The target was a DinB-like domain-containing protein from Acidobacteriota.

Target sequence: MTKSDVLAKLEYFNMVHGVTLRAIGAFSDQELDYRPKPNMRTPREIIFHIYTQELLIEAVRSGTFNAEIASRSNPEDPAVAPEVKALSSVNKLRDYAEKCHRRAESSIKGMSELELTRPVESPFGTYPVWRYLEFAYDEHWHHRGQLYTYLRLLGKEPPMLYDYVASHK

Starting nanobody, numbered sequentially along the chain: QVQLVESGGGLVQAGGSLRLSCAASGYIWLIDEIGWYRQAPGKERELVAGITTSGSSTYYADSVKGRFTISRDNAKNTVYLQMNSLKPEDTAVYYCAAEGLVDDDINYWGQGTQVTVSS

The two are predicted to dock like this:
């Protein structure tokens, strides 16, 4: 896996992020607290989870898995309730998403090929640093499917899945 | 939950150099931007230089452009302010401060470090 190959994956991930941003924008501020059932996350909580997970990309650069970020990406953890609550509007969620994604993007661009290929031991296996870009991509696809379902339950039409205009509007 | 500690202040003659350090600890992933501020006796605190945690953007006050350089060391979670060609008017307490990732109103401040430039 070369740095050029990883940068190509990042370019595609930027497009995926752009679609997630449009999904965020399709909710109203009031709808951010929609909870279909008691044990399900709200849109605010799902979006917090997606983008807090992107911080792992920067954190694994040293070759060490960051269990604190992983734990604090779960909105069910009482320790993060103030952080989730502070994301009180669609605009604040979009700003948070943009900041987290810019950090992930800058981290990948700033890593050497040696850093990108460094192994990271974690509770779910040992993977090279560049794989954490793919894990963040997987979180977007998985959880954006949940956001799309929520939008339809709220009587709305989700954004076109393959409209890959990254970070635009 | 985030702590900032400055170091590197001191007494220096005009034309000299100093390097300030700001070490961040705690849950540093809450930080989006770190900046250096200064406050001279009888004056208001002013922003001197800033850098995003990604390193993608830097800012300098006009009074220090070309003389001061802000940089960061990601491995040490430390931001540096290299101060060259120091002038007596640079004499101040220098503070490190951080803006939060979740809310721009969340600010963390260091204790400050004195810089004194003698003529």
């Amino acid at each position: 896996m070369t740095k050029s190959d990883v940068l190509a994956k990042l370019e595609y991930f930027n497009m995926v992020h752009g679609v997630t941003l449009r999904a965020i924008g399709a909710f109203s501020d009031q709808e951010l607290d929609y909870r279909p059932k008691p044990n399900m996350r709200t849109p605010r909580e799902i979006i917090f989870h997606i983008y807090t997970q992107e911080l792992l990309i920067e954190a694994v650069r040293s070759g060490t898995f960051n269990a604190e970020i992983a734990s604090r990406s779960n909105p069910e953890d009482p320790a993060v309730a103030p952080e989730v609550k502070a994301l009180s509007s669609v605009n604040k969620l979009r700003d948070y998403a943009e900041k987290c994604h810019r950090r992930a993007e800058s981290s990948i661009k700033g890593m050497s090929e040696l850093e990108l290929t460094r192994p990271v031991e974690s509770p779910f296996g040992t993977y090279p640093v560049w794989r954490y870009l793919e894990f963040a991509y997987d979180e977007h696809w998985h959880h954006r499917g949940q956001l799309y379902t929520y939008l339809r339950l709220l009587g709305k039409e989700p954004p076109m899945l393959y409209d890959y205009v990254a970070s635009h509007k | 939950q985030v702590q900032l500690v400055e170091s590197g202040g001191g007494l220096v003659q005009a034309g000299g150099s100093l390097r300030l350090s700001c070490a961040a600890s705690g849950y540093i992933w809450l930080i989006d931007e770190i900046g250096w501020y200064r406050q001279a006796p009888g004056k208001e605190r002013e922003l001197v230089a800033g850098i995003t945690t990604s390193g993608s953007s830097t800012y300098y006050a006009d009074s220090v452009k070309g003389r001061f350089t802000i940089s960061r060391d990601n491995a040490k979670n430390t931001v540096y302010l290299q101060m060259n060609s120091l002038k007596p008017e640079d004499t101040a307490v220098y503070y490190c401060a951080a803006e939060g990732l979740v809310d721009d109103d969340i600010n963390y401040w260091g204790q400050g470090t004195q810089v004194t430039v003698s003529s």

All structures and effects on binding described here were predicted computationally, not measured in a laboratory.

## Mutant 1: Y27 and D32

Y27->Q with D32->P, both in the binder's CDR1, scored far below the starting design, which remained the parent. Y27 had rested against target E68, I69 and R72, and D32 against target K99. The mutant could not be placed reliably, perhaps because the aromatic ring was missing or proline distorted the loop.

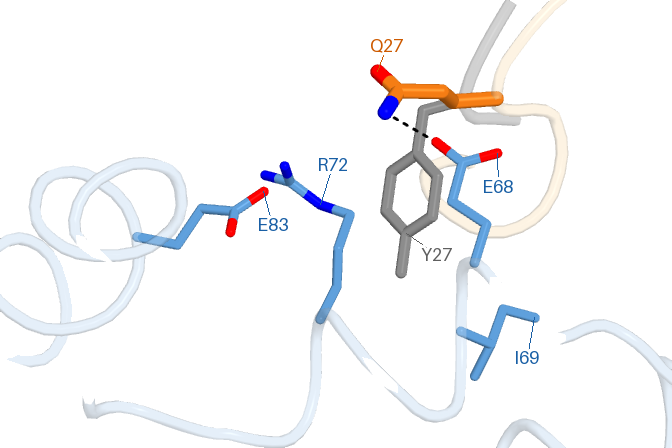
Y27->Q beside target E68, I69 and R72, with the old side chain gray, the new one orange and target residues blue. These views use one predicted model apiece and draw its polar contacts as dashes; the description keeps to bonds found in a majority of the models.

## Mutant 2: T53, S54 and L101

T53->P and S54->H in CDR2, with L101->A in CDR3, were predicted to be strongly deleterious. T53 had touched target R103, S54 had grazed target S106, and L101 had nestled among target L55, Y96 and K99. No credible complex emerged; alanine may have left the leucine's site underfilled.

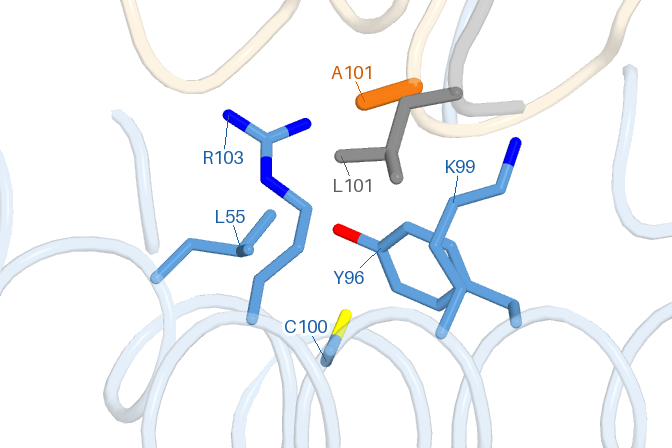
L101->A among target L55, Y96 and K99.

## Mutant 3: Y27, W29 and S54

Y27->Q, W29->K and S54->N came out behind in the prediction. The parent's W29 had lain against target E58, A59 and I69, with a backbone hydrogen bond to R103. The mutant docked differently: K29 formed salt bridges with target E68 and D77, N54 hydrogen-bonded to target E58, and Q27 only brushed target A79. These polar contacts apparently could not replace the aromatic packing.

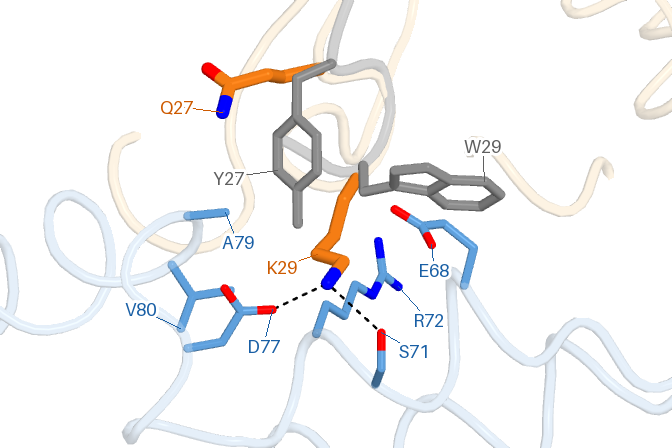
W29->K and Y27->Q near target E68, R72, D77 and A79, with the old binder overlaid on the new pose.

## Mutant 4: L30 and G55

With L30->M in CDR1 and G55->D in CDR2, the modelled interface improved, giving a new parent. The flexible methionine kept leucine's contact with target E83 and also reached Y96. Binder position 55, previously without a steady partner, now skimmed target R102 and S106, where an acid may suit the nearby arginine. Binder S54 also gained packing against target R102 and R103 and a backbone hydrogen bond to S106. Either mutation could have been responsible.

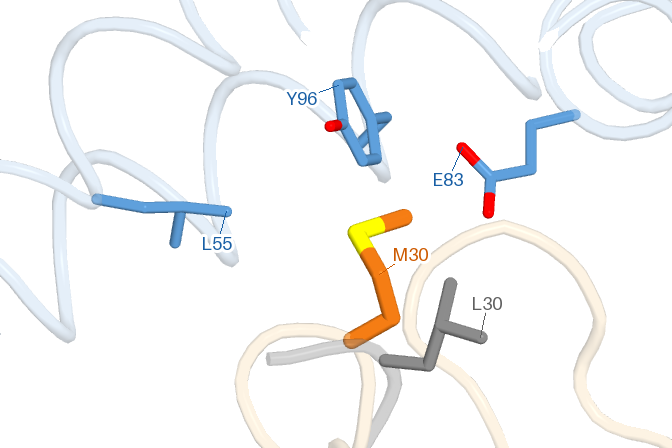
L30->M beside target L55, E83 and Y96.

## Mutant 5: D32 and D104

The predicted effect of D32->I with D104->I was strongly negative. In the parent, both aspartates had formed salt bridges with target K99, from CDR1 and CDR3 respectively. The mutant found no dependable placement, plausibly because two hydrophobic residues left that lysine's charge uncompensated.

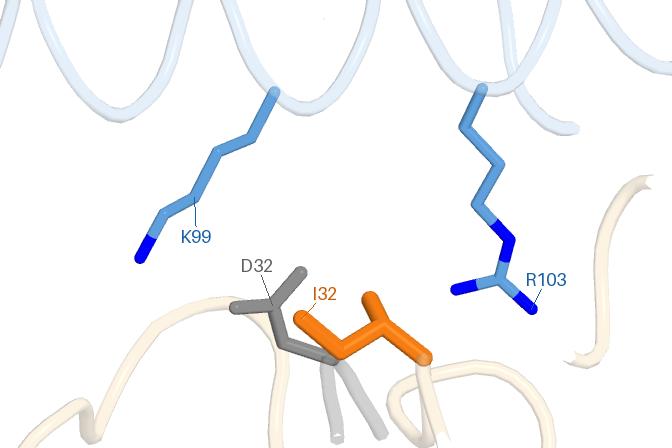
D32->I near target K99 and R103.

## Mutant 6: Y27 and V102

Y27->N with V102->L scored below the parent. N27 kept only a faint touch on target E68, and binder W29 shifted from target E58 and A59 toward R72. In CDR3, L102 retained valine's contacts with target E83, L87 and Y96 but lost A86. The greater disturbance in CDR1 suggested that losing tyrosine mattered more.

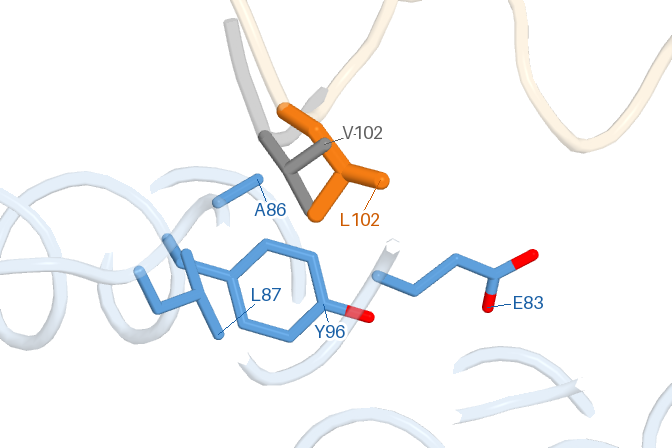
V102->L among target E83, A86, L87 and Y96.

## Mutant 7: S54 and G100

S54->A with G100->L was predicted to be beneficial, and both were carried forward. A54 still packed against target R102 and R103, although the backbone hydrogen bond to S106 disappeared. In CDR3, L100 scarcely reached target K99, like the glycine before it. The contacts did not explain the gain.

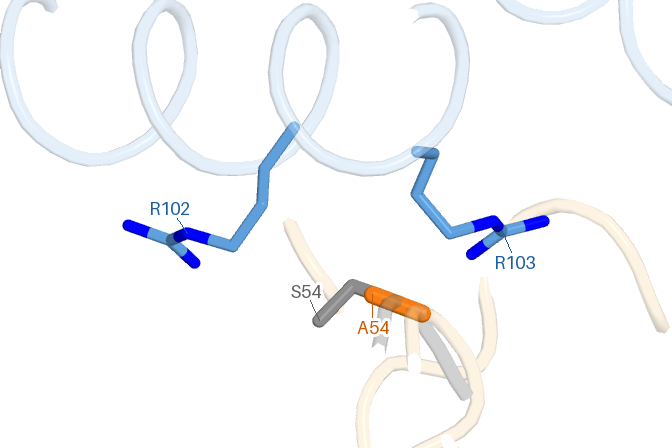
S54->A beside target R102 and R103.

## Mutant 8: W29 and D32

After W29->L and D32->Y, the modelled interface deteriorated. The smaller L29 kept target I69 and the backbone hydrogen bond to R103, but lost E58 and A59. Y32 touched target K99 without pairing with its charge. Binder Y27 also slipped off target E68 and I69, and A54 off target R103, suggesting that the disruption had spread.

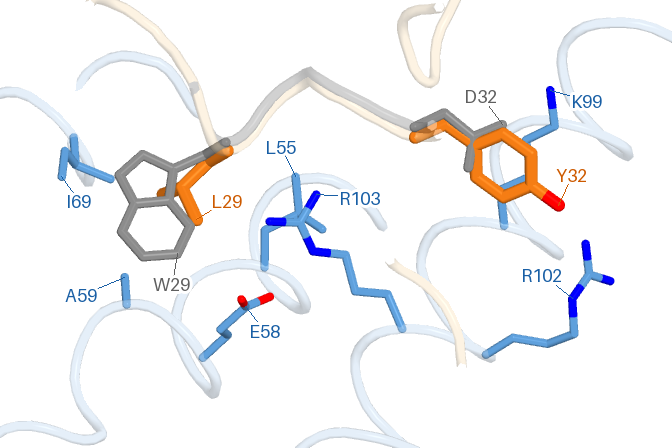
W29->L and D32->Y with target E58, A59, I69, K99 and R103.

## Mutant 9: D32 and V102

D32->E with V102->T was predicted to be neutral, so the parent stayed. E32 still touched target K99 but lost the salt bridge, and binder T53 lost a hydrogen bond to target R103. T102, shaped much like valine, kept target E83, L87 and Y96, though not A86. Preserving charge at one position and shape at the other may have sufficed.

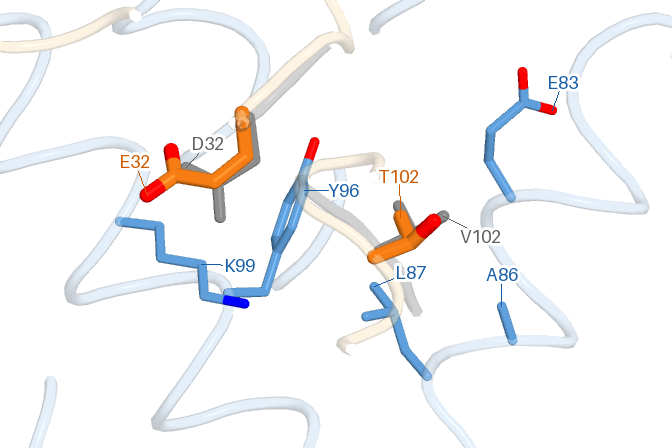
V102->T and D32->E near target E83, L87, Y96 and K99.

## Mutant 10: Y27 and T53

Y27->A with T53->V came out behind the parent in the prediction. Of tyrosine's target partners, alanine only grazed E68, and binder W29 again left target E58 and A59, this time for L55 and R72. V53 leaned on target R103 but, lacking a hydroxyl, made no hydrogen bond. Both losses could have contributed.

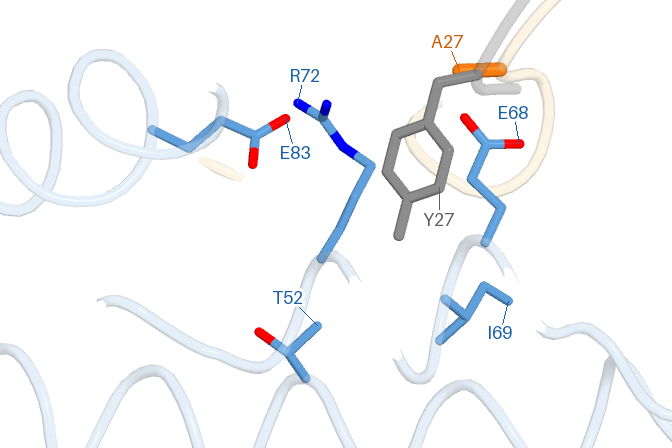
Y27->A beside target E68, I69 and R72.

## Mutant 11: T53, S56 and D103

The predicted effect of T53->K, S56->G and D103->S was positive, and this mutant became the parent. K53 exchanged threonine's hydrogen bond to target R103 for a salt bridge with target E58, while lying against the like-charged R103. Binder position 56 had no steady contact before or after, and binder S103 newly brushed target K99. The salt bridge may have outweighed the repulsion, although lysine was never tested alone.

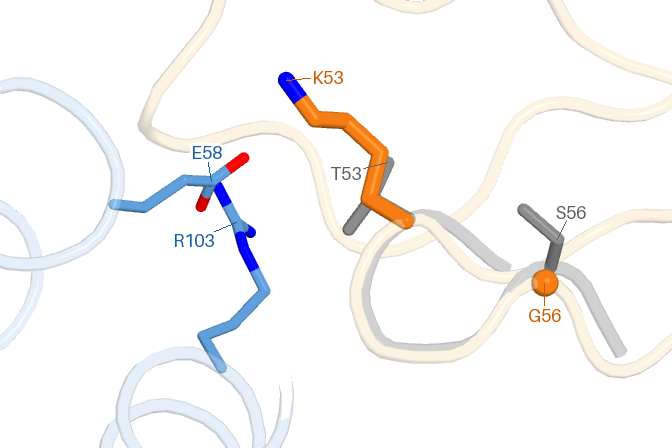
T53->K and S56->G with target E58 and R103.

## Mutant 12: I31 and L101

I31->V with L101->H scored far below the new parent. In CDR1, I31 had made a backbone hydrogen bond to target R103, while L101 had sat against target L55, Y96 and K99. No trustworthy arrangement was found. Since valine is a mild substitution, the polar histidine in a largely hydrophobic site seemed the likelier cause.

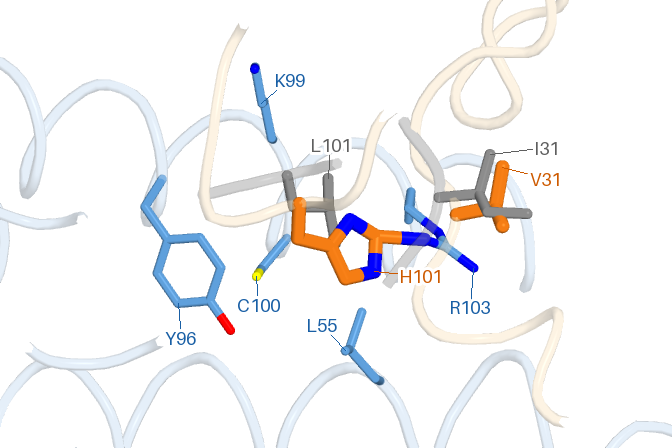
L101->H and I31->V near target L55, Y96, K99 and R103.

## Mutant 13: Y27 and L101

With Y27->P and L101->A, the modelled interface deteriorated severely. These removed the ring covering target E68, I69 and R72 and shortened the side chain facing target L55 and Y96. The binder's placement became uncertain, consistent with two loops losing packing at once.

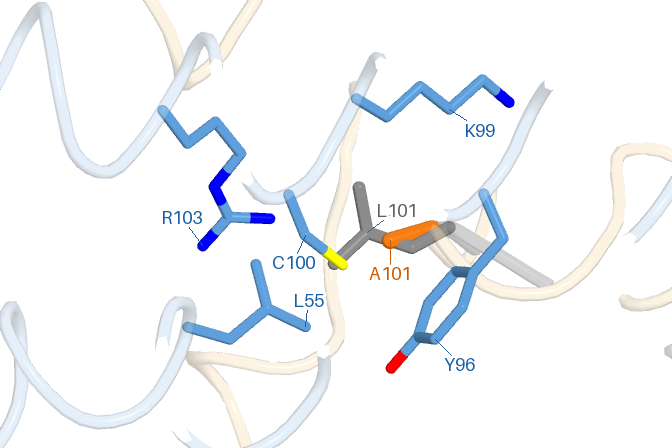
L101->A facing target L55, Y96 and K99.

## Mutant 14: Y27, A54 and L101

Y27->L, A54->S and L101->R came out far behind in the prediction. The complex was too uncertain to assign new contacts. Arginine probably fitted poorly where leucine had met target L55 and Y96, next to the positive K99, though the other mutations may have shared the blame.

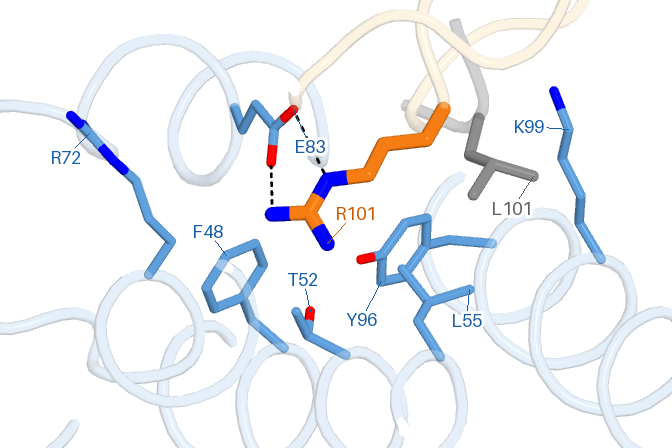
L101->R among target L55, E83, Y96 and K99.

## Mutant 15: W29 and A54

W29->L with A54->S was predicted to be highly deleterious. This time L29 kept target E58, A59 and the backbone bond to R103, but traded I69 for L55. S54 regained its backbone hydrogen bond to target S106 while losing R102. Binder Y27 lost target E68, and M30 regained target E83. These modest shifts did not account for so large a drop.

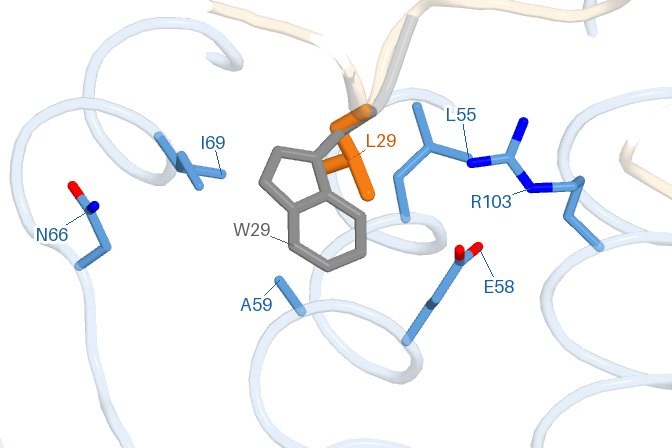
W29->L near target L55, E58, A59, I69 and R103.

## What the target wants from a binder

Mutant 11 was the best design, scoring far above the start with a confidently predicted interface. It carried L30->M, T53->K, S54->A, G55->D, S56->G, G100->L and D103->S.

Final sequence: QVQLVESGGGLVQAGGSLRLSCAASGYIWMIDEIGWYRQAPGKERELVAGITKADGSTYYADSVKGRFTISRDNAKNTVYLQMNSLKPEDTAVYYCAAELLVSDDINYWGQGTQVTVSS

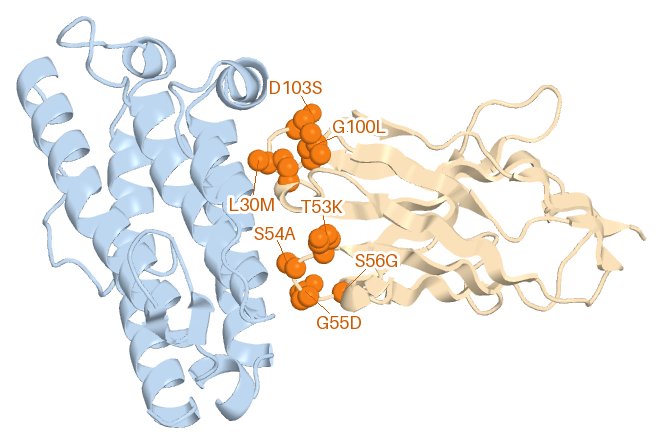
The final complex, with the target pale blue, the binder pale orange and side chains that differ from the start as orange spheres.

The predictions favored aromatic residues in CDR1, with Y27 against target E68, I69 and R72 and W29 against target E58, A59 and I69, supported by backbone hydrogen bonds from W29 and I31 to target R103. In CDR3 they favored leucine at 101, against target L55, Y96 and K99, and a compact branched residue at 102, near target L87 and Y96. An acid at binder position 32 suited target K99. In CDR2, the preferred combination set lysine at 53 beside target E58 and alanine at 54 against target R102 and R103.

Because mutations always came in groups, these preferences remained inferences. Still, every mutant that replaced binder Y27, W29 or L101, or removed the charge at 32, fell behind. The predictions favored avoiding those changes, above all a small, polar or charged residue at 101.